# Designing a minibinder against RimP

The target is ribosome maturation factor RimP from Flavobacteriaceae.

Target sequence: MFINTVKSLLEDALTERQDLFLIDFSMTGDNAINIIIDGDDGVKVEDCIFISRAIEHNIDREEHDFALEVMSAGAAAPLTLPRQYPRHVGRTLEVTTATQKMEGVLTEVNDDAFTLEWKAREPKPVGKGKVTVNKKENIAYKDVVEAKVIIKF

Starting binder sequence: GPRPRLRIRFPDDPGPLGVREIVVTDSSITITPRLPEPPDPKSRAEARKFGKDMYDYAKDVDPKRKIKRIVVKRAADGEIVAEINFNQ

Computed backbone of the complex, before any changes:
């Protein structure tokens, strides 16, 4: 089947460039192919061209009429895979779980979870006024509803 | 308008051109870099070379495709900053 041919070509390309990885693959019934990739060091336009070439060079368009779209995972797009997190260490994330929404600096990434840190102003336990406290939250990837890198201009 | 055969979308290209999008149709290539305003001669030359590299790509993957026009449009305003036309 044509879709399996495309998947095989994509797998071969990602095997050659093991720093790149697939975020999403889809194909409509009219052979519109959609590929989103990310990379351990980010993605350059040349990486998307490499992926597109690996597919286009190996398919005869006289035999298969298709449209191809290759996209990088943009910095503003939600993170959907744990493998996306390490390159964002030191950046601010907004993370939503079933129970809370947090904004903090990504300080540590492990296989099953990551750590956000932020400062908050909270009422003193005794007396008037507020104190700045350091907040730290370890969040399992499975508990994430949505995670985004916050980009400030 | 012409039906895209290849589209590459790239909001965060770190390269010197800051390429946002490449669209290849049966007859054209359109490249959309960020580029400064106004584009300096070096940026124009880099954009033109990138366009030629995409033309070489397009010919290599589909030799029957007859690309007639390569256009480089600045992302901010759509201004054509480089153009290559091929006579048939």
């Amino acid at each position: 089947m044509f879709i399996n041919t495309v998947k095989s070509l994509l797998e071969d390309a990602l095997t050659e460039r093991q720093d790149l990885f697939l975020i999403d693959f889809s194909m409509t019934g009219d052979n519109a192919i959609n590929i989103i990739i990310d990379g351990d060091d980010g993605v350059k336009v040349e990486d998307c061209i490499f992926i597109s070439r690996a597919i286009e060079h190996n398919i005869d368009r006289e035999e298969h009429d298709f449209a191809l779209e290759v996209m990088s995972a943009g910095a503003a797009a939600p993170l959907t895979l744990p493998r996306q997190y390490p390159r964002h260490v030191g950046r601010t994330l907004e993370v939503t779980t079933a129970t809370q929404k947090m904004e903090g600096v990504l300080t540590e990434v492990n296989d099953d979870a990551f750590t956000l840190e932020w400062k908050a102003r909270e009422p003193k336990p005794v007396g008037k006024g507020k104190v700045t406290v350091n907040k730290k939250e370890n969040i399992a990837y499975k508990d994430v509803v949505e995670a985004k890198v916050i980009i400030k201009f | 308008g012409p039906r895209p055969r290849l589209r590459i979308r790239f909001p965060d290209d770190p390269g010197p051109l800051g390429v946002r999008e490449i669209v290849v149709t049966d007859s054209s290539i359109t490249i959309t870099p960020r580029l400064p305003e106004p584009p300096d001669p070096k940026s124009r030359a880099e954009a033109r070379k990138f366009g030629k590299d995409m033309y070489d790509y397009a010919k290599d993957v589909d030799p029957k495709r007859k690309i007639k026009r390569i256009v480089v449009k600045r992302a901010a305003d759509g201004e054509i900053v480089a153009e290559i036309n091929f006579n048939q």

All structures and effects on binding described here are computed predictions, and none has been measured.

## The binder's strands and adjoining loop

The binder's Pro33, in its third strand, has no lasting contact with the target. What happens to binding with valine in place of Pro33?

Result: Predicted binding improves, and this becomes the working design. Val33 makes no lasting contact either, and the binder's Ile22 leaves target Ile49. The contacts do not explain the gain, though valine generally suits a strand better than proline.

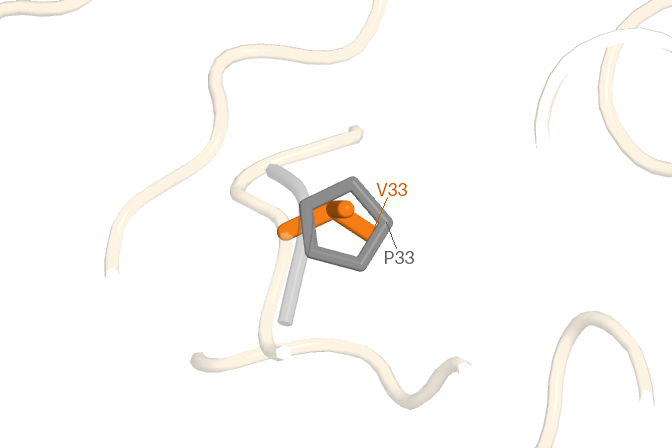
Valine in place of Pro33, with the old side chain gray and the new orange; target residues, blue in other close-ups, are too distant to appear. Throughout, dashed lines are the polar contacts of just the one model drawn; the discussion ignores those that don't recur across predictions.

Leu6, in the binder's first strand, rests against target Ser52, Glu56 and Leu68. Can I order tryptophan in place of Leu6 without worrying about losing binding?

Result: No, predicted binding drops sharply. Tryptophan hydrogen-bonds to target Ser52 and reaches Arg53 but loses Leu68, while the binder's Tyr57 loses its bond to the Ser52 side chain. The large ring probably crowds its neighbors.

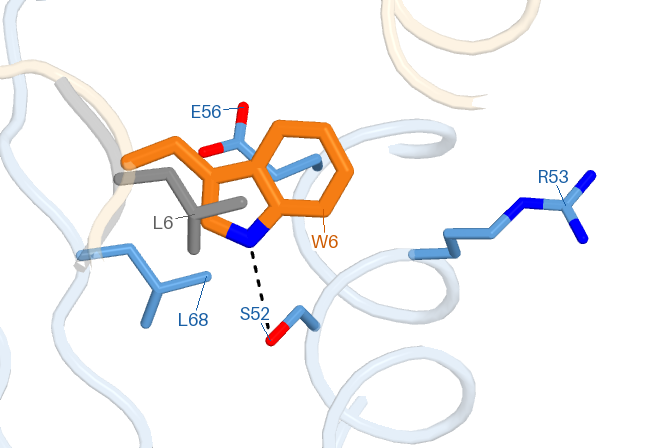
Tryptophan in place of Leu6, with target Ser52, Arg53, Glu56 and Leu68.

On the same strand, Ile8 touches Cys48 and Ile49 of the target's helix. Will tryptophan in place of Ile8 let the binder engage more strongly?

Result: No, less strongly, by the prediction. Tryptophan keeps both contacts and adds hydrogen bonds to target Ser52 and the Cys48 backbone, but the binder's Tyr57 stops packing against target Glu56. The bulk may cost more than the bonds return.

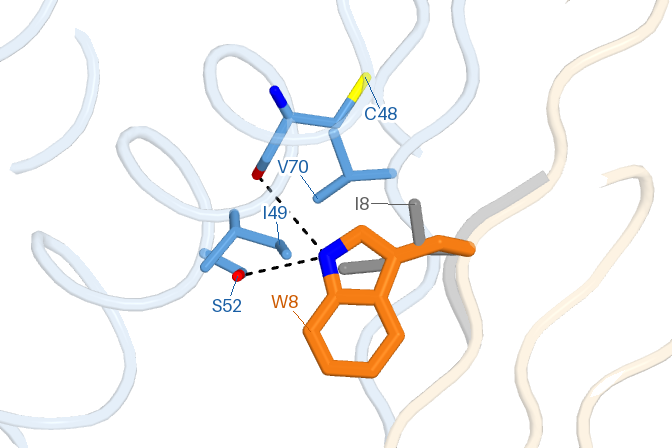
Tryptophan in place of Ile8, with target Cys48, Ile49, Ser52 and Val70.

Pro11, in the binder loop after that strand, lies against target Gly74. How does lysine in place of Pro11 change affinity?

Result: Predicted affinity is about unchanged, so proline stays. Lysine also meets Gly74, perhaps using the hydrocarbon part of its side chain as a stand-in for the ring.

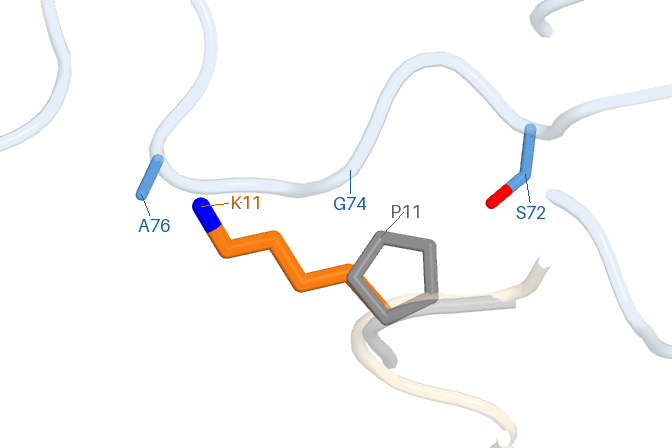
Lysine in place of Pro11, with target Ser72, Gly74 and Ala76.

## The binder's helix and first strand

Tyr57, in the binder's helix, touches target Ile49, Ser52, Arg53 and Glu56, hydrogen-bonding to all but Ile49. Does tryptophan in place of Tyr57 weaken or strengthen binding?

Result: Neither; modelled binding is steady, and tyrosine stays. Tryptophan gives up the hydrogen bonds and Glu56 but keeps the other packing. New contacts elsewhere, including binder Pro11 with target Met71, may offset the loss.

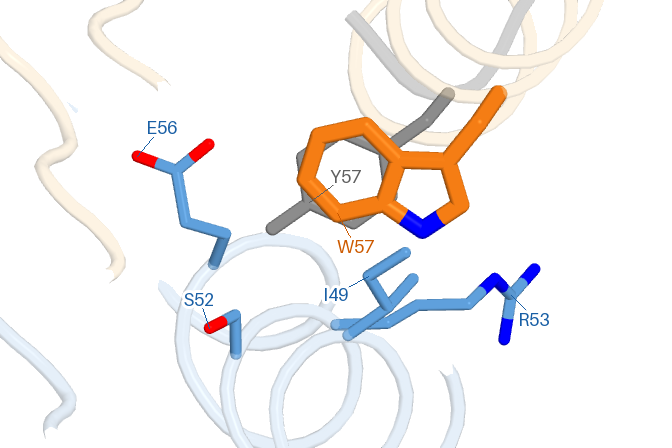
Tryptophan in place of Tyr57, with target Ile49, Ser52, Arg53 and Glu56.

Further along the binder's helix, Asp60 forms a salt bridge with target Arg53 and a hydrogen bond with His57. What happens with glutamate in place of Asp60?

Result: Predicted binding hardly moves, and aspartate stays. The longer acid keeps the salt bridge and loses the His57 bond, suggesting that this bond contributes little.

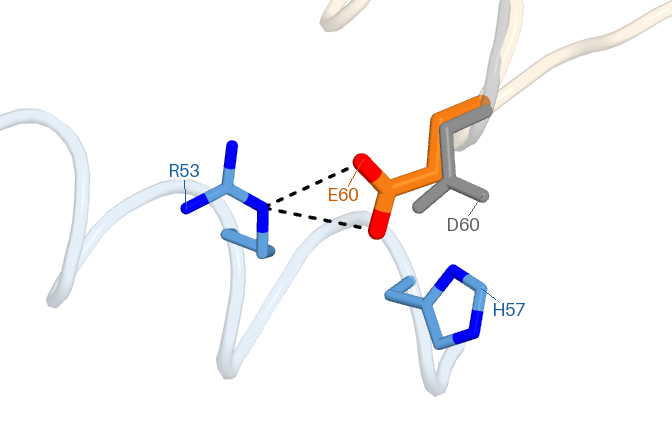
Glutamate in place of Asp60, with target Arg53 and His57.

Arg5, in the binder's first strand, forms a salt bridge with target Asp65 but sits near the like-charged Arg61. Its backbone hydrogen-bonds to target Arg61 and Leu68. Can I order tryptophan in place of Arg5 without losing binding?

Result: Yes, binding is expected to hold steady, though the substitution is not kept. The backbone bonds survive, and the ring lies against target Glu56 and Arg61. New packing and less repulsion may balance the lost salt bridge.

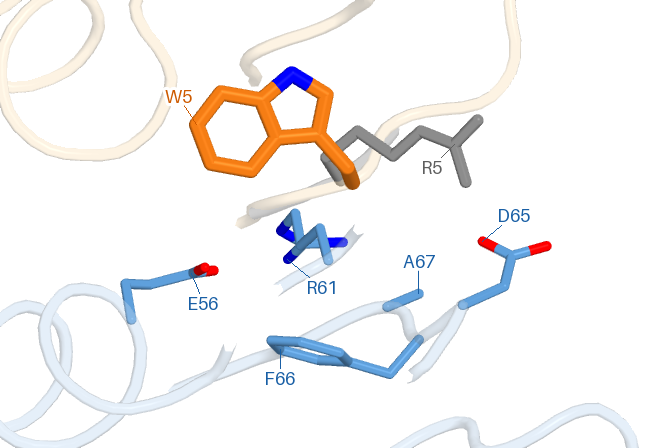
Tryptophan in place of Arg5, with target Glu56, Arg61 and Asp65.

Val61, in the binder's helix, meets target Glu56 and His57. Will isoleucine in place of Val61 let the binder engage more strongly?

Result: Yes, stronger binding is predicted, and Ile61 joins Val33 in the working design. It touches the same residues, and its extra carbon may fill the space better. Binder Arg5, Pro11 and Pro14 gain packing with target Arg61, Met71 and Val45 respectively, although salt bridges to target Glu56 and Glu62 disappear.

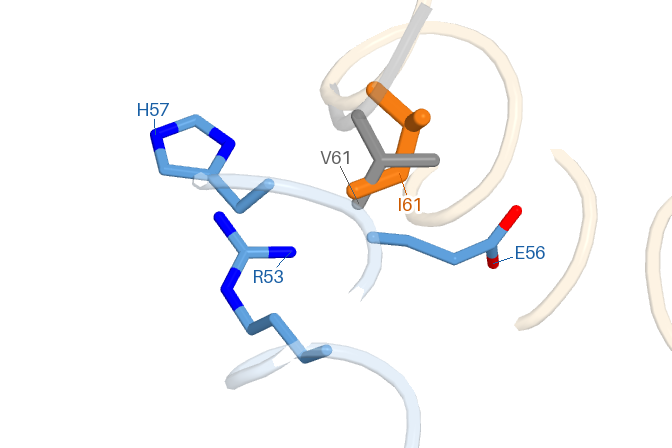
Isoleucine in place of Val61, with target Arg53, Glu56 and His57.

Arg9, in the binder's first strand, pairs backbone to backbone with target Val70 and Ser72, touches Met71 and forms a salt bridge with Glu69. How does glutamate in place of Arg9 change affinity?

Result: It lowers predicted affinity greatly. The backbone pairing and this position's Met71 contact remain, but an acid now faces Glu69. Turning attraction into repulsion is the likely cause.

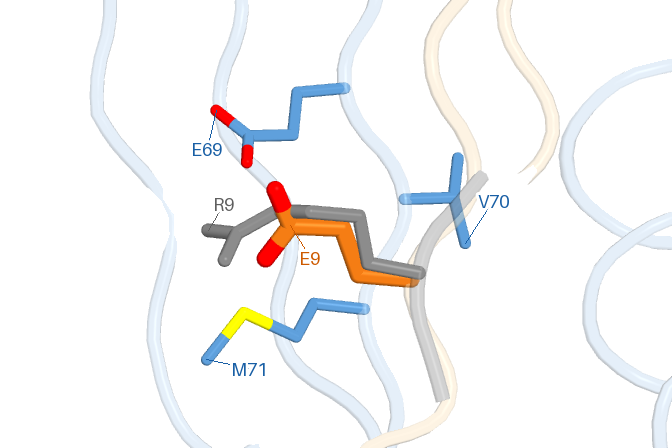
Glutamate in place of Arg9, with target Glu69, Val70 and Met71.

In the working design, binder Arg5 now leans on target Arg61 and keeps its backbone bonds, without the Asp65 salt bridge. Does tryptophan in place of Arg5 weaken or strengthen binding in this setting?

Result: Neither; computed binding is again steady, and arginine stays. As in the earlier trial, the ring meets target Glu56 and Arg61 and the backbone bonds persist, suggesting that the backbone matters most here.

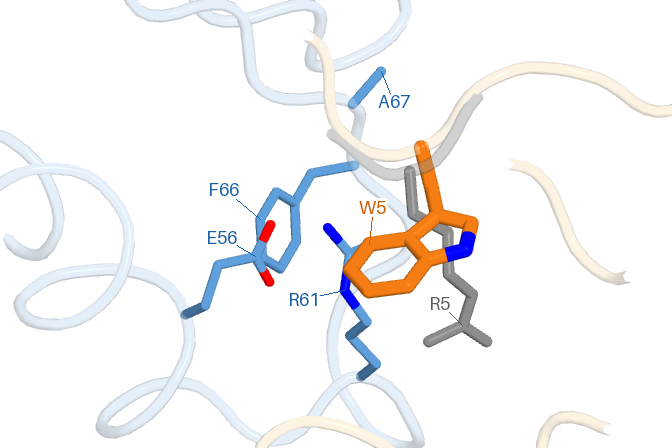
Tryptophan in place of Arg5, with target Glu56, Arg61, Phe66 and Ala67.

The binder's Leu6 still nestles among target Ser52, Glu56 and Leu68. What happens if we go with arginine in place of Leu6?

Result: Predicted binding gets much weaker. Arginine gains a salt bridge with Glu56 but loses leucine's packing. Together with the tryptophan trial at this position, this suggests that the space between the target's helix and strand prefers a medium-sized hydrophobic side chain.

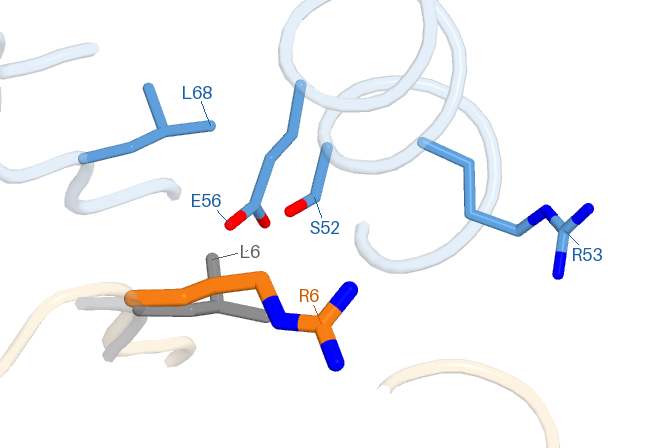
Arginine in place of Leu6, with target Ser52, Arg53, Glu56 and Leu68.

## The binder's loop, helix and second strand

The binder's Pro11 now touches target Met71 as well as Gly74. Can I order leucine in place of Pro11 without losing binding?

Result: No, a large drop is predicted. Leucine keeps Gly74 but loses Met71, and binder Asp12 and Pro14 lose packing too. Since lysine is tolerated in the earlier working design, losing proline may not be the whole cause; leucine's branched shape may fit this loop poorly.

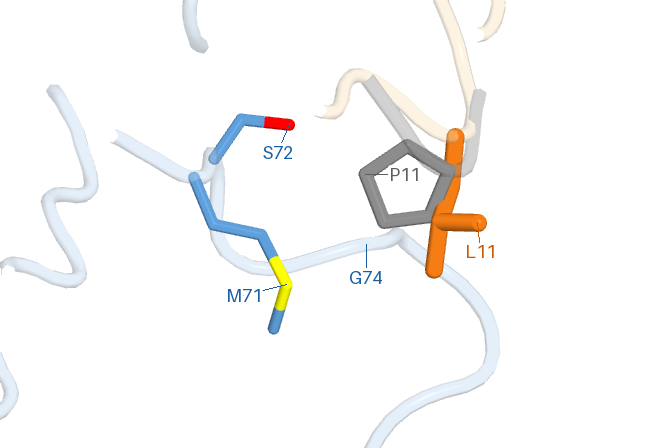
Leucine in place of Pro11, with target Met71, Ser72 and Gly74.

Ile61, in the binder's helix, sits against target Glu56 and His57. Will histidine in place of Ile61 let the binder engage more strongly?

Result: No, far less strongly, as modelled. Histidine keeps those contacts and adds target Arg53, but binder Tyr57 loses its packing with target Glu56 and its bond to the Ser52 backbone. A flat, polar ring may fit poorly where branched hydrocarbons sit well.

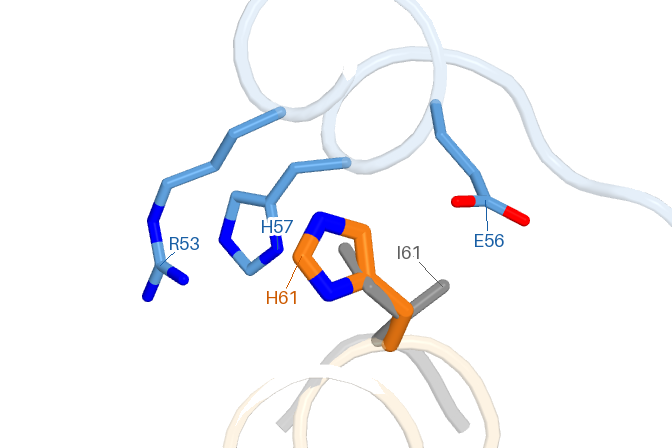
Histidine in place of Ile61, with target Arg53, Glu56 and His57.

The binder's neighboring Asp60 retains its salt bridge with target Arg53. How does asparagine in place of Asp60 change affinity?

Result: Affinity is expected to stay about the same, and aspartate is retained. The neutral amide loses the salt bridge and only grazes target His57, so this charge pair appears dispensable.

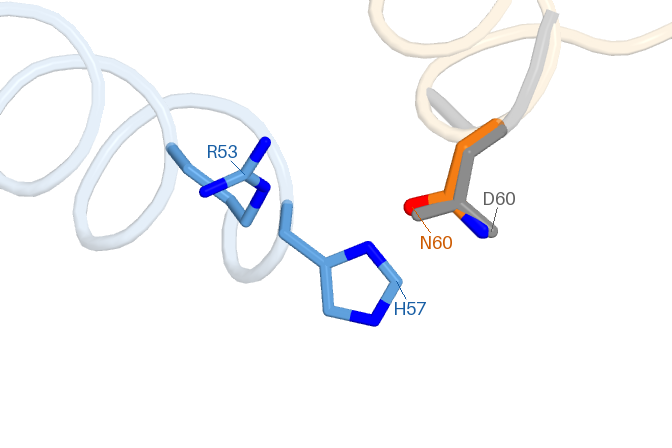
Asparagine in place of Asp60, with target Arg53 and His57.

Asp12, in the binder's loop, touches target Gly74 and Ala75 and hydrogen-bonds to the Ala75 backbone. Does serine in place of Asp12 weaken or strengthen binding?

Result: It weakens predicted binding. Serine only brushes Ala75, and binder Pro11 and Pro14 come away from target Met71 and Val45. Serine may be too short to make the bond that anchors the loop.

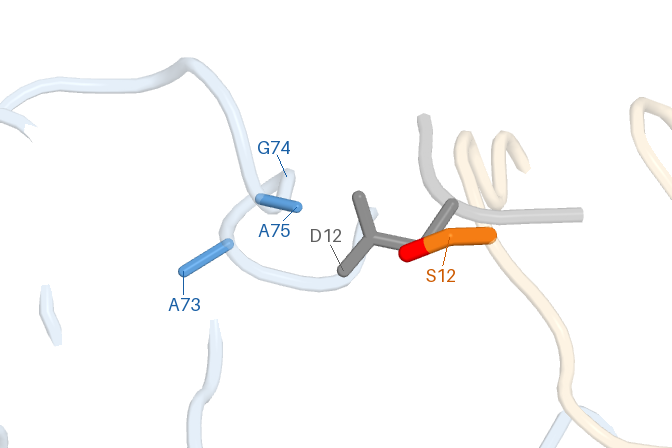
Serine in place of Asp12, with target Ala73, Gly74 and Ala75.

Ile22, in the binder's second strand, has no persistent target contact in the working design. What happens with tyrosine in place of Ile22?

Result: Computed binding falls steeply. Tyrosine makes no persistent contact either, so direct contacts do not explain the fall. Binder Arg5, Leu6 and Pro14 lose packing while salt bridges form elsewhere, hinting that the larger ring shifts the binder's fold.

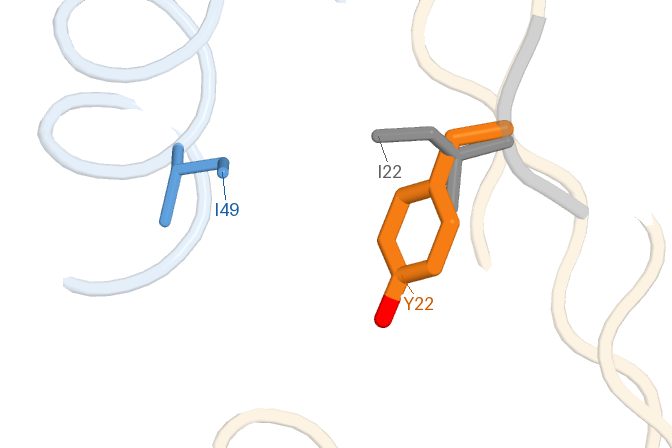
Tyrosine in place of Ile22, with target Ile49.

The binder's Asp12 still holds target Gly74 and Ala75. Can I order glycine in place of Asp12 without losing binding?

Result: No, binding is expected to drop. Glycine makes no lasting target contact, and binder Pro14 again leaves target Val45. As with serine, losing the Ala75 hydrogen bond probably loosens the loop.

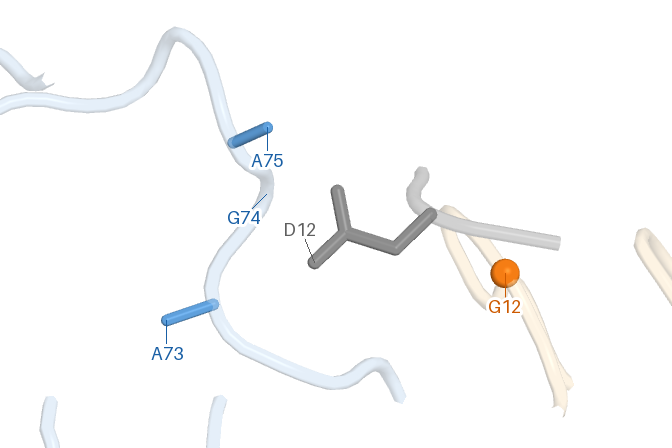
Glycine in place of Asp12, with target Ala73, Gly74 and Ala75.

## The whole interface

The best design overall carries valine in place of Pro33 and isoleucine in place of Val61, and is predicted to bind better than the starting design.

Final sequence: GPRPRLRIRFPDDPGPLGVREIVVTDSSITITVRLPEPPDPKSRAEARKFGKDMYDYAKDIDPKRKIKRIVVKRAADGEIVAEINFNQ

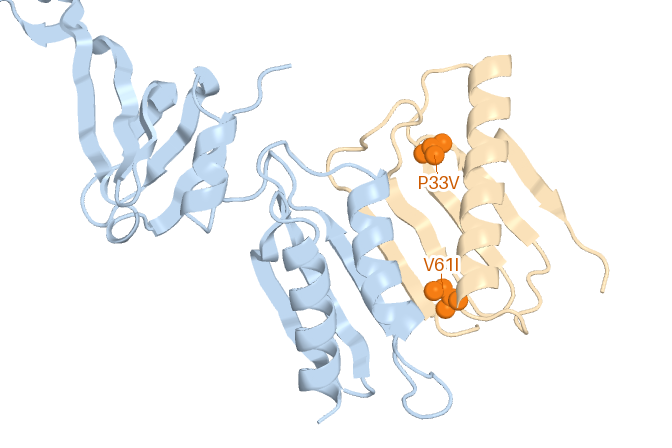
The final complex, with the target pale blue, the binder pale orange and its substituted Val33 and Ile61 side chains as orange spheres.

The predictions favor a binder strand whose backbone pairs with target Leu68, Val70 and Ser72. Along that strand, they favor medium-sized hydrophobic side chains at positions 6 and 8, facing the target's helix, and arginine at 9, opposite target Glu69. In the following binder loop, aspartate at 12 reaches the backbone of target Ala75.

On the binder's helix, isoleucine is preferred at 61, and either tyrosine or tryptophan serves at 57. Binder Phe10, Phe50 and Met54 cover the target's hydrophobic patch of Val45, Cys48 and Ile49, though no trial tests them. Binder positions 5 and 60 tolerate the substitutions tried, while valine at 33 helps from outside the interface.

The predictions argue against tryptophan at binder position 6 or 8, arginine at 6, an acid at 9, leucine at 11, a shortened side chain at 12, tyrosine at 22 and histidine at 61. They favor preserving snug packing over adding a hydrogen bond or salt bridge that disturbs it.